# Minibinder design against the molybdopterin synthase catalytic subunit

The target was the molybdopterin synthase catalytic subunit from Phycisphaerae bacterium.

Target sequence: MAARGGNPRAETVGASSMSRELNVDTQRGYHELMEDAHERFDVQLTDGPVPDARIAHAAGGGICTFEGVTRPESHPEHGPLRSLEYEAYRPMAHRMMAELATAAADRWPCHSIIIHHSIGEVPVGERSVFIGVDCDHRADAFEACRWLIDTLKERVPIWKRERWEGGSTWVEGERIATGAS

Starting binder sequence: MSDFIEPAIKLPKAENVIEYFVSEYPDLEEELREALAKNEDGIFRIKLEFDDDGEVRAITLRLPDGTENRFELEK

This is the structural model for those sequences.
């Protein structure tokens, strides 16, 4: 559940599903007032590059992760790529990402799911998205992870602007300028 | 504050934006869905206006024929 009036992320520490292990990183995933199902999902929009993340306390035998990284590229008119900049209306994007986690868990029996995405600037070489899934078997983990990244890119309205040495362009809805003024 | 997100948006992302605002503001459902349905190629320019708390207070859809439909959102 994404909060709509502001983000009520205050301190709702991931009710660290754990457990009696007190040092289980008090994973803080943002979770509403749900039962335990939502504590298995760690869905975040992060300012700048996504920090390292991992599935803690895996319950299944198959973990699959995906990282998206800003690749070096050169534009014929604007020169080398410097960074990608992501924009979104955060409450909307967060809710849609959380809905994807729920949908994946309904379709594949995942024990936990991480979806982190950057907002703001992500320089070349830095990570803009991390997806992790923990399932009993590797086939489910591969399928869920692939579906999550593909569907996130297809359905969640996060806009991407390319910042080149010679200018900037929006990726969705606008073509990269071809040097024409 | 920040005035809006300017880039054109395509299906299915445009549908998802509309569905989000329909779920938050049910009284606007008919108007929002009519605006979406009138766009045959599925490309929009969407502007979001924000209040001081960072919440969206208005959404404007600009259709390819130049029509702009602005919907004020309350609360």
């Amino acid at each position: 559940m994404a909060a709509r009036g502001g983000n009520p992320r205050a301190e709702t520490v991931g009710a660290s599903s754990m457990s009696r292990e007190l040092n289980v990183d008090t994973q803080r995933g943002y979770h509403e007032l749900m039962e335990d199902a939502h504590e298995r999902f760690d869905v975040q929009l992060t300012d700048g590059p996504v920090p390292d993340a991992r599935i803690a306390h895996a319950a299944g035998g198959g973990i699959c992760t995906f990282e998206g990284v800003t690749r070096p590229e050169s534009h014929p008119e604007h020169g080398p790529l410097r960074s990608l900049e992501y924009e979104a209306y955060r409450p909307m994007a967060h809710r849609m990402m959380a809905e994807l986690a729920t949908a994946a868990a309904d379709r594949w029996p995942c024990h936990s799911i991480i979806i982190h995405h950057s907002i703001g600037e992500v320089p070349v070489g830095e990570r803009s998205v991390f997806i992790g899934v923990d399932c009993d078997h590797r086939a489910d983990a591969f399928e869920a992870c692939r579906w999550l990244i593909d569907t996130l890119k297809e359905r969640v309205p996060i806009w991407k602007r390319e910042r080149w040495e010679g200018g900037s362009t929006w990726v969705e809805g606008e073509r990269i300028a071809t040097g024409a003024s | 504050m920040s005035d809006f997100i300017e880039p054109a948006i395509k299906l299915p992302k445009a549908e998802n934006v509309i569905e989000y605002f329909v779920s938050e503001y049910p009284d606007l459902e008919e108007e929002l869905r009519e605006a979406l349905a009138k766009n045959e190629d599925g490309i929009f320019r969407i502007k979001l206006e924000f209040d001081d708390d960072g919440e969206v207070r208005a959404i404007t859809l600009r259709l390819p024929d130049g029509t702009e439909n602005r919907f004020e959102l309350e609360k």

All structures and binding outcomes described here were computed by a prediction model, not measured.

## The binder's first strand and first helix

With I5→F in the starting binder, the complex was predicted to be about as stable as before. I5, on the first strand, had packed against the target's W159. The phenylalanine kept that contact and also reached target E87 in a shifted pose, but the extra bulk brought no evident benefit, and the mutation was not kept.

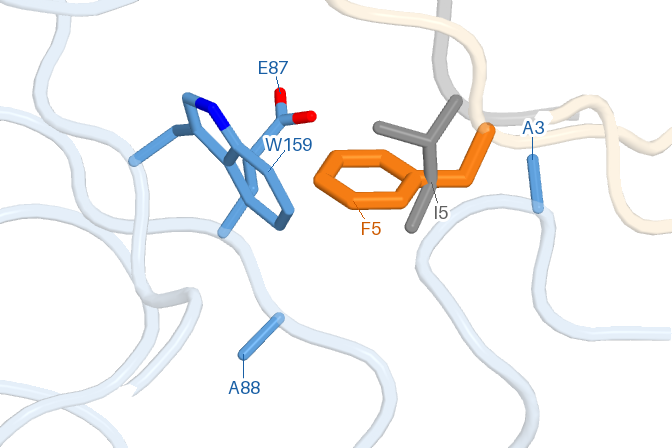
I5→F near target E87, A88 and W159, with the old side chain gray, the new one orange and target residues blue. Here and below, any dashes link polar atoms that lie close in one sampled model; a bond that most other predictions lack is treated as absent in the text.

With K13→Y, Y20→E and E55→K together, the modelled complex seemed far more loosely bound than the starting one. On the first helix, K13 had lain along target residues E154 to P157 and formed a salt bridge with E172, while Y20 had packed against Y89, P91, M92 and R95. On the third strand, E55 had hydrogen-bonded to target Y89. The variant had no reliable pose, so the damage could not be traced to any one mutation.

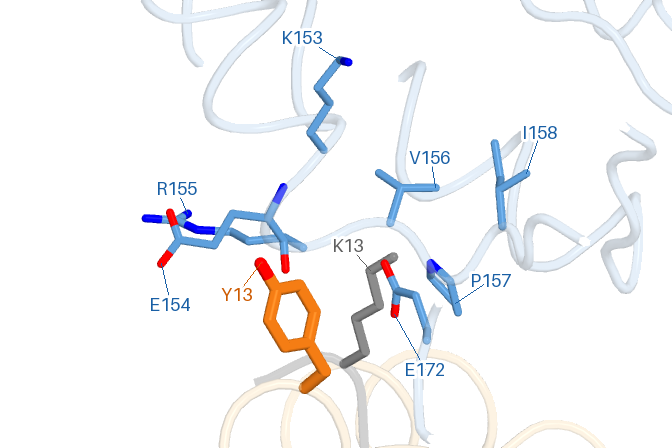
K13→Y overlaid on the earlier pose, beside target K153 to I158 and E172.

The predicted grip of the I5→L, A8→P and N16→S variant tightened, making it the best design so far. L5 still packed against target W159, while P8 only grazed E172 where alanine had rested on G173. On the first helix, S16 retained asparagine's contact with target M96 and its hydrogen bond to the R155 backbone. As the pose shifted, binder K13 traded its E172 salt bridge for a hydrogen bond to the target's I158 backbone. Proline may have stiffened the strand, but no mutation could be credited individually. All three were carried forward.

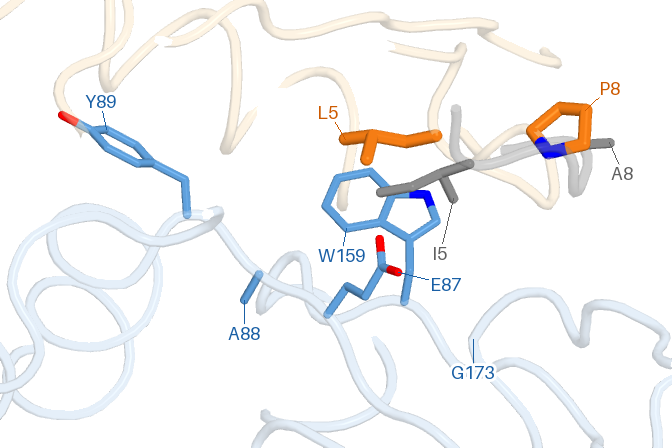
I5→L and A8→P with target E87, A88, Y89, W159 and G173.

The predicted effect of Y20→A on binding was strongly unfavorable relative to the best design so far. Alanine removed the ring that had covered target Y89, P91, M92 and R95, and no dependable pose remained. That largely nonpolar patch, which presumably included the hydrocarbon stem of the arginine, appeared to need a broad side chain to bury it.

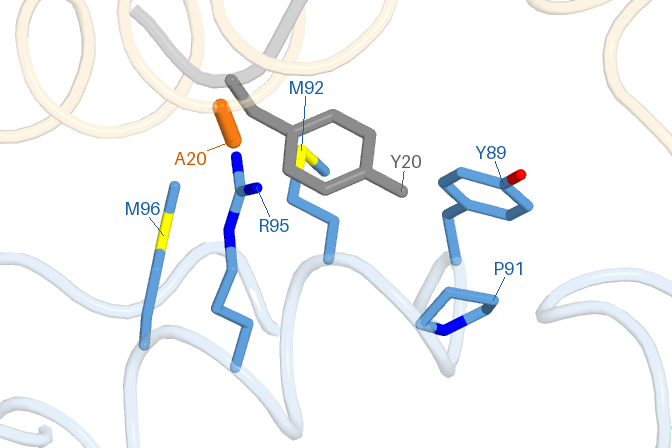
Y20→A overlaid on the earlier pose, facing target Y89, P91, M92, R95 and M96.

## Around target Y89 and W159

Once the binder acquired P8→R, P12→L and L48→Y, the complex was expected to be less stable than with the best design so far. R8 formed a salt bridge with target E87 and packed against W159. In the first helix, L12 met target M96 in place of proline's partners, E154 and R155. On the second strand, Y48 added target P157 and W159 to leucine's contact with Y89. These contacts belonged to a different pose, suggesting that the larger side chains did not fit the earlier arrangement.

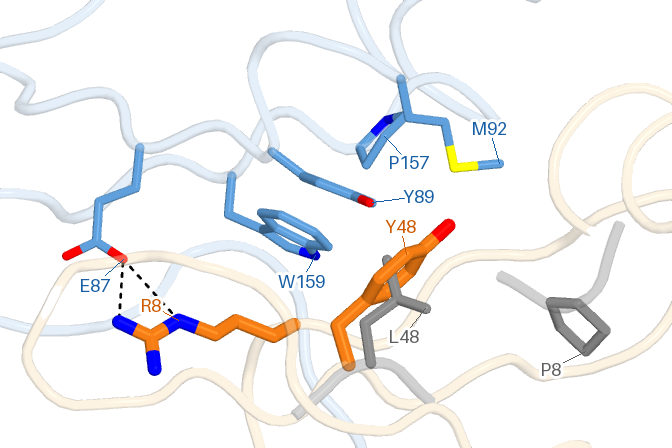
L48→Y and P8→R with target E87, Y89, M92, P157 and W159.

With L5→E, K10→S and Y20→W, the predicted complex seemed more loosely bound. E5 gave up leucine's packing on target W159 and only brushed W170, plausibly because a carboxylate suits an aromatic face poorly. Loop residue 10 exchanged a glancing contact with target E172 for equally faint ones with E154 and G173. W20 covered much of the tyrosine's patch, reaching M96 instead of P91, and binder F21 lost target Y89. The individual costs were unresolved.

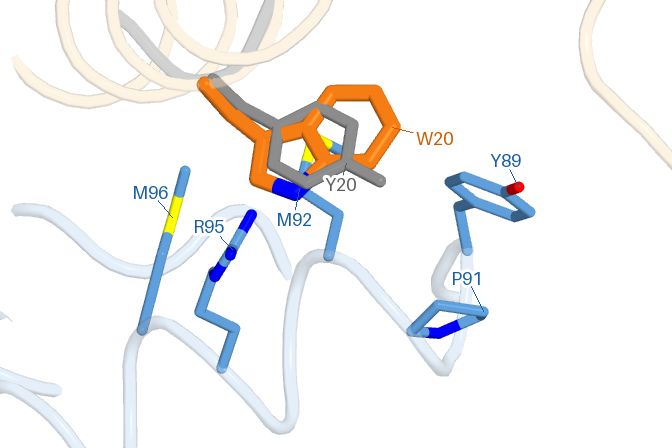
Y20→W against target Y89, P91, M92, R95 and M96.

The computed grip of the E6→V and V56→Y variant loosened. E6, on the first strand, had made no steady contact, whereas V6 packed against target W159. On the third strand, Y56 touched target Y89 as valine had. However, the pose shifted, and binder L5 lost W159, Y20 lost P91 and F21 lost Y89. The added hydrophobic surface seemed to displace existing packing.

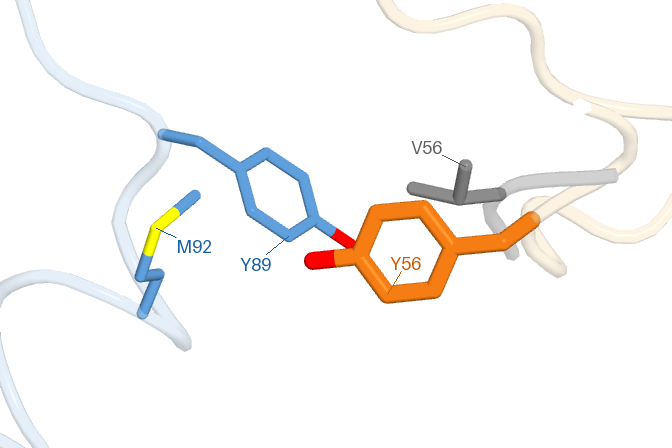
V56→Y beside target Y89 and M92.

## The binding face of the first helix

Together, K13→M and Y20→R had a strongly unfavorable effect on predicted binding, and no convincing pose emerged. Methionine could not donate the side-chain hydrogen bond that K13 had made to the target's I158 backbone. Arginine replaced the ring at binder position 20 with a positive charge that would have faced target R95. Either could have hurt, although the collapse after Y20→A made the missing ring a likely contributor.

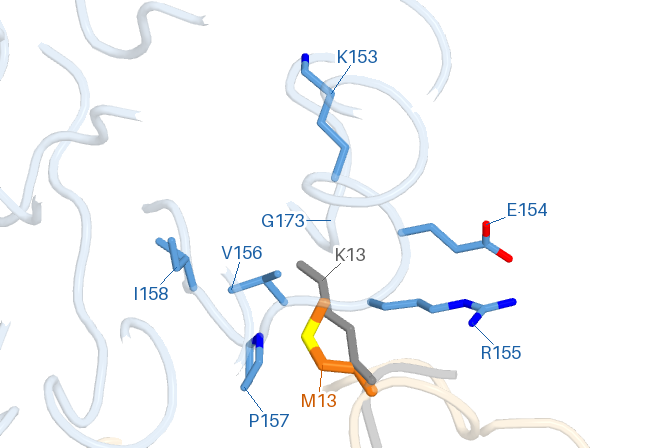
K13→M overlaid on the earlier pose, beside target K153 to I158 and G173.

When the binder took on K13→Y and F50→H, the modelled complex became less stable. Y13 still packed along target E154, R155 and V156, but hydrogen-bonded to the backbone of K153 and E154 instead of I158. Binder P12 lost target E154, and S16 lost its bond to the R155 backbone. On the second strand, H50 did not maintain phenylalanine's contact with target Y89. Tyrosine could thus occupy position 13, but perhaps only by unsettling its neighbors.

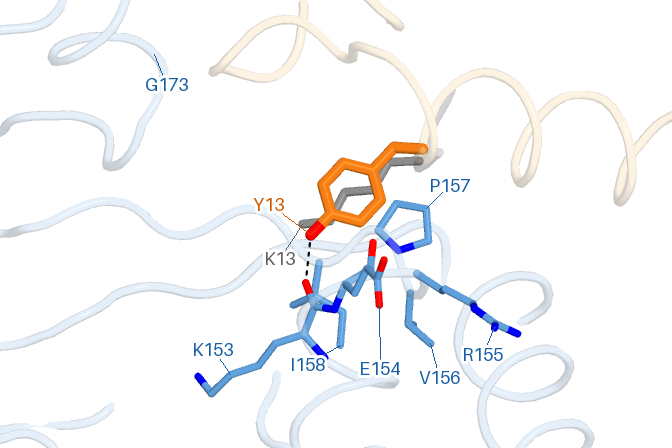
K13→Y with target K153 to I158 and G173.

With Y20→E alone, the complex seemed far more loosely bound in the prediction and had no trustworthy pose. Glutamate might have paired with target R95, but it could not replace a ring's packing against Y89, P91 and M92. Alanine, arginine and glutamate had now all accompanied a loss of the pose, while tryptophan had not, which pointed to a need for an aromatic side chain.

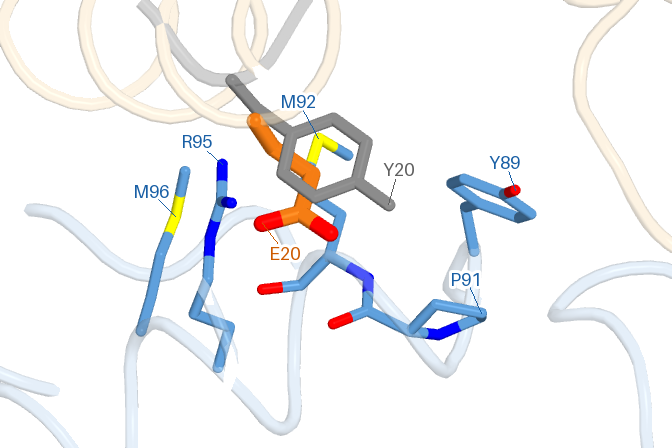
Y20→E overlaid on the earlier pose, facing target Y89, P91, M92, R95 and M96.

The predicted grip of the I9→R and S16→F variant loosened sharply, leaving no well-defined pose. I9 had packed against target W159 from the first strand, and S16 had touched M96 while bonding to the R155 backbone. Arginine put a charge at a hydrophobic contact, and phenylalanine brought bulk without a hydrogen-bond donor to a site that had accepted asparagine and serine. Either change might have been responsible.

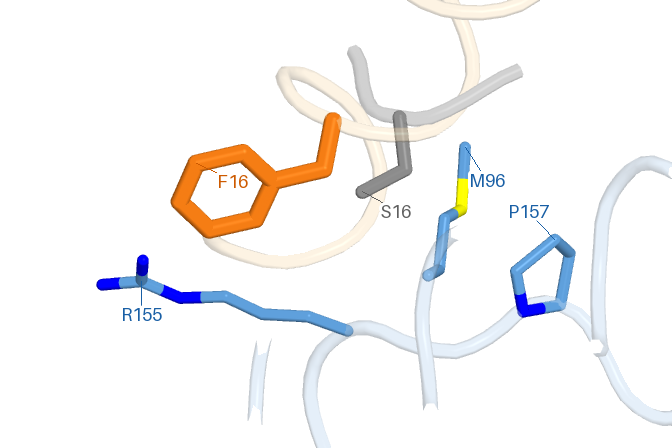
S16→F overlaid on the earlier pose, near target M96, R155 and P157.

The computed effect of F21→A on binding was unfavorable. Alanine could not maintain the contact with target Y89, and the loss spread as the pose shifted: binder Y20 left Y89 and P91, and E24 lost its salt bridge with target R95. F21 therefore may have mattered mostly by holding this end of the helix in position.

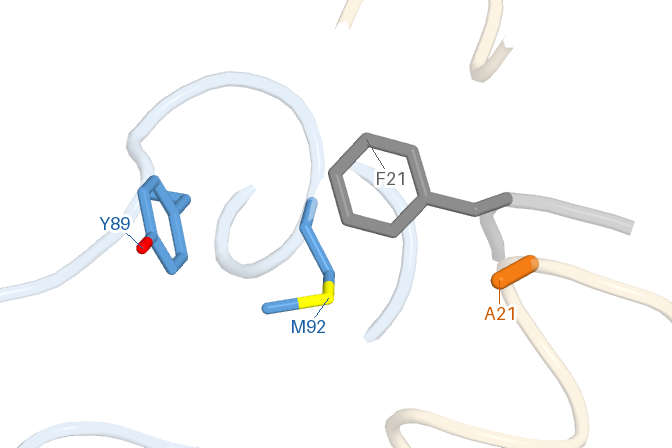
F21→A near target Y89 and M92.

After the binder gained P12→Y and V17→I, the complex was predicted to be less stable. Y12 kept target E154 but not R155, while I17 added W159 to valine's contacts with M92 and P157. Meanwhile, binder K13 lost target V156 and Y20 lost P91. Enlarging this face may have kept the helix from seating closely, though the two mutations were not separated.

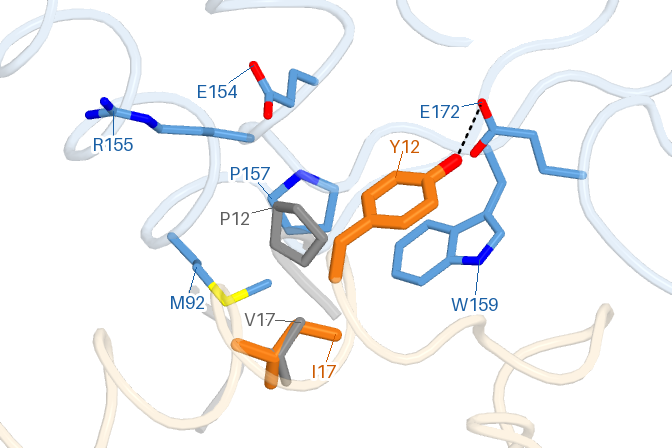
V17→I and P12→Y with target M92, E154, R155, P157, W159 and E172.

## The first strand, its loop and the periphery

With P8→I and F50→P, the modelled complex seemed about as tightly bound as with the best design so far, and neither mutation was kept. I8 packed against target I176 where proline had skimmed E172, while P50 gave up the contact with Y89. Either both changes mattered little, or a gain at one offset a loss at the other.

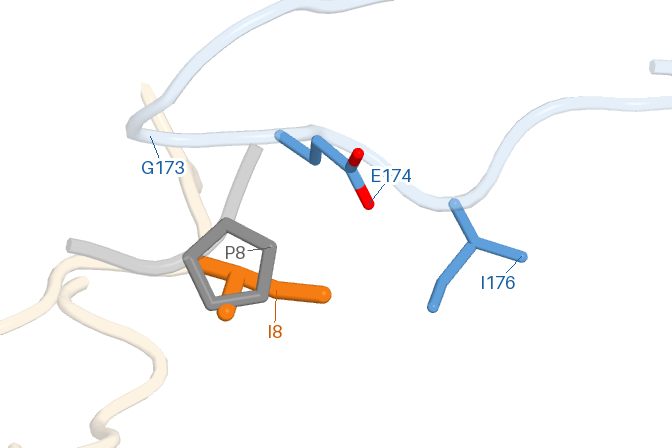
P8→I with target G173, E174 and I176.

The predicted grip of the K10→S variant tightened, and it became the best design so far. The loop lysine had only grazed target E172, and serine only grazed E154 in a shifted pose, so the contacts did not explain the gain. The result did suggest that the earlier setback with L5→E, K10→S and Y20→W had come from one or both of the other mutations.

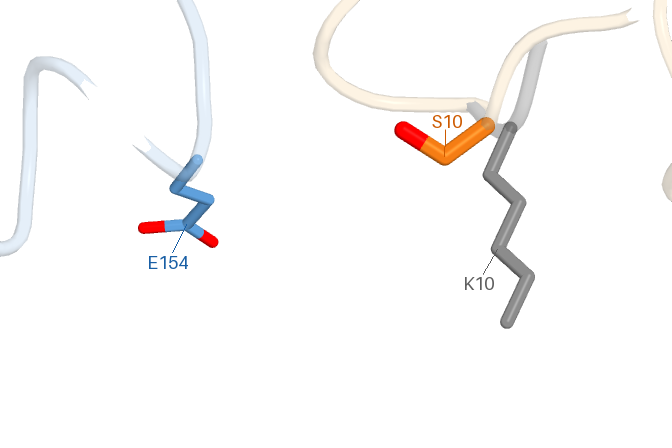
K10→S near target E154.

Added to that design, P7→A and E31→K had a favorable effect on predicted binding, and both were carried forward. A7 still packed against target W159, but the binder's backbone hydrogen bond to that residue moved from position 7 to P8. Binder L5 gained target A88, and I46, on the second strand, gained W159. Position 31, in the second helix, made no steady contact before or after. Removing the proline may have let the strand settle around W159, though an indirect effect of the charge reversal remained possible.

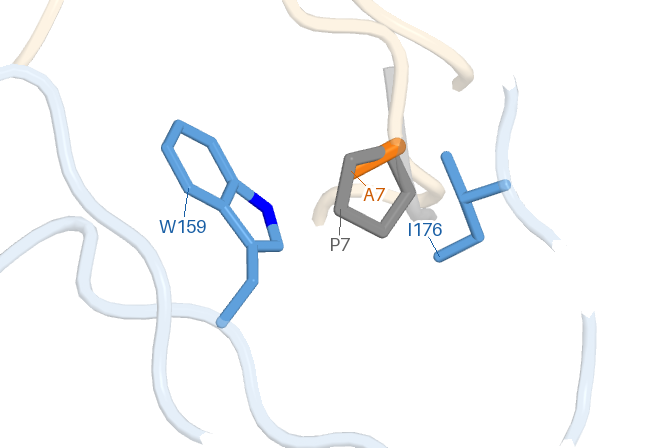
P7→A with target W159 and I176.

With the further mutations E15→Q and I59→L, the complex was expected to be more stable, and this became the best design so far. Q15, on the first helix, gave up glutamate's salt bridge with target R155, and position 59, on the third strand, had no steady contact as either residue. Binder Y20 also lost target P91, and F21 lost Y89. The contacts offered no explanation for the improvement, but showed that these particular interactions were dispensable here.

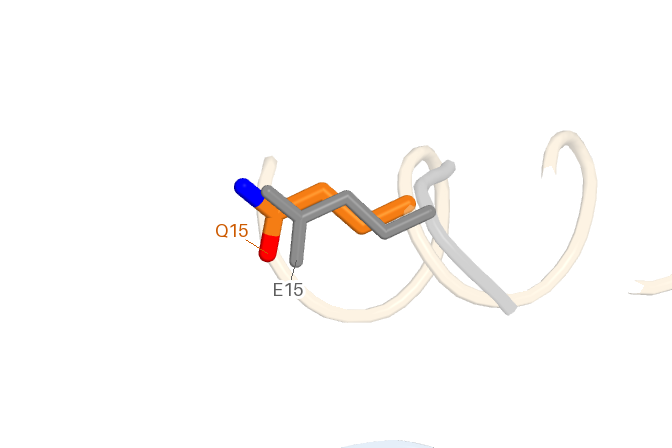
E15→Q, with no target residue close enough to be drawn.

The computed grip of the P8→M and L48→A variant loosened greatly, and both mutations were dropped. P8 had bonded to target W159 through its backbone and packed against W170 and E172. M8 instead packed on target R175 and formed a backbone-to-backbone bond with it, while binder F4 picked up T178 and G179. A48 lost target Y89, L5 lost E87 and W159, and I46 lost W159. The first strand appeared to have moved toward the target's C-terminal tail, a poor exchange for the aromatic contacts.

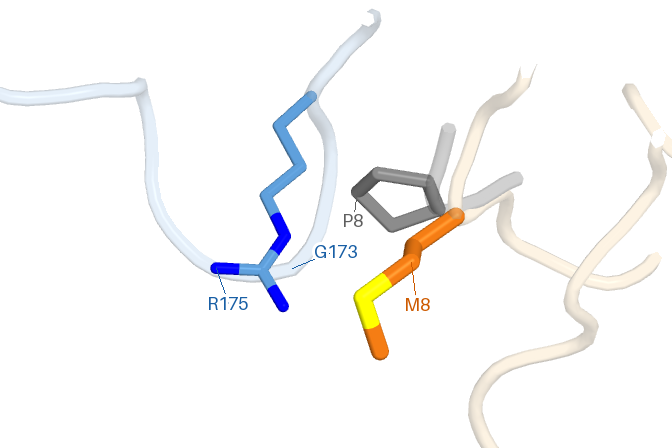
P8→M with target G173 and R175.

## The interface as a whole

The best design overall carried I5→L, P7→A, A8→P, K10→S, E15→Q, N16→S, E31→K and I59→L. It was predicted to bind far better than the starting binder, with a confidently modelled interface.

Final binder sequence: MSDFLEAPISLPKAQSVIEYFVSEYPDLEEKLREALAKNEDGIFRIKLEFDDDGEVRALTLRLPDGTENRFELEK

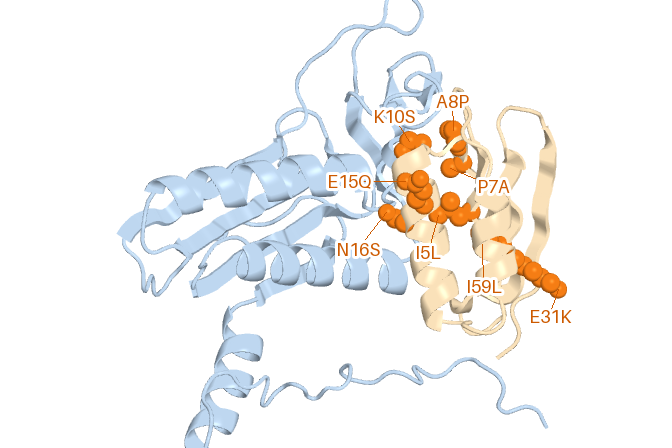
The final complex, with the target pale blue, the binder pale orange and side chains that differ from the start shown as orange spheres.

The predictions favored an aromatic side chain at binder position 20, with tyrosine the best supported, covering target Y89, M92, R95 and M96. Beside it, V17 packed against target M92 and P157, and E24 paired with R95. F21 was worth keeping, even though it ended without a direct contact.

Target W159 favored a nonpolar surround, supplied by binder L5, A7, I9 and I46, with a backbone hydrogen bond from P8. Target Y89 was met by binder L48, F50 and V56 and by a hydrogen bond from E55, with F50 appearing the most negotiable.

The target's E154 to I158 stretch favored hydrogen-bond donors that could reach its backbone: lysine at binder position 13, which also paired with target E172, and a small polar residue at 16. Serine was preferred to lysine at position 10 and ultimately hydrogen-bonded to E172 as well.

The predictions argued most firmly against small or charged residues at binder position 20. Combined mutations gave more tentative warnings against charges at 5 and 9, replacing K13, added bulk at 12, 16, 17 and 56, and resizing L48. New contacts were generally a poor trade when they disturbed the packing around target Y89 and W159.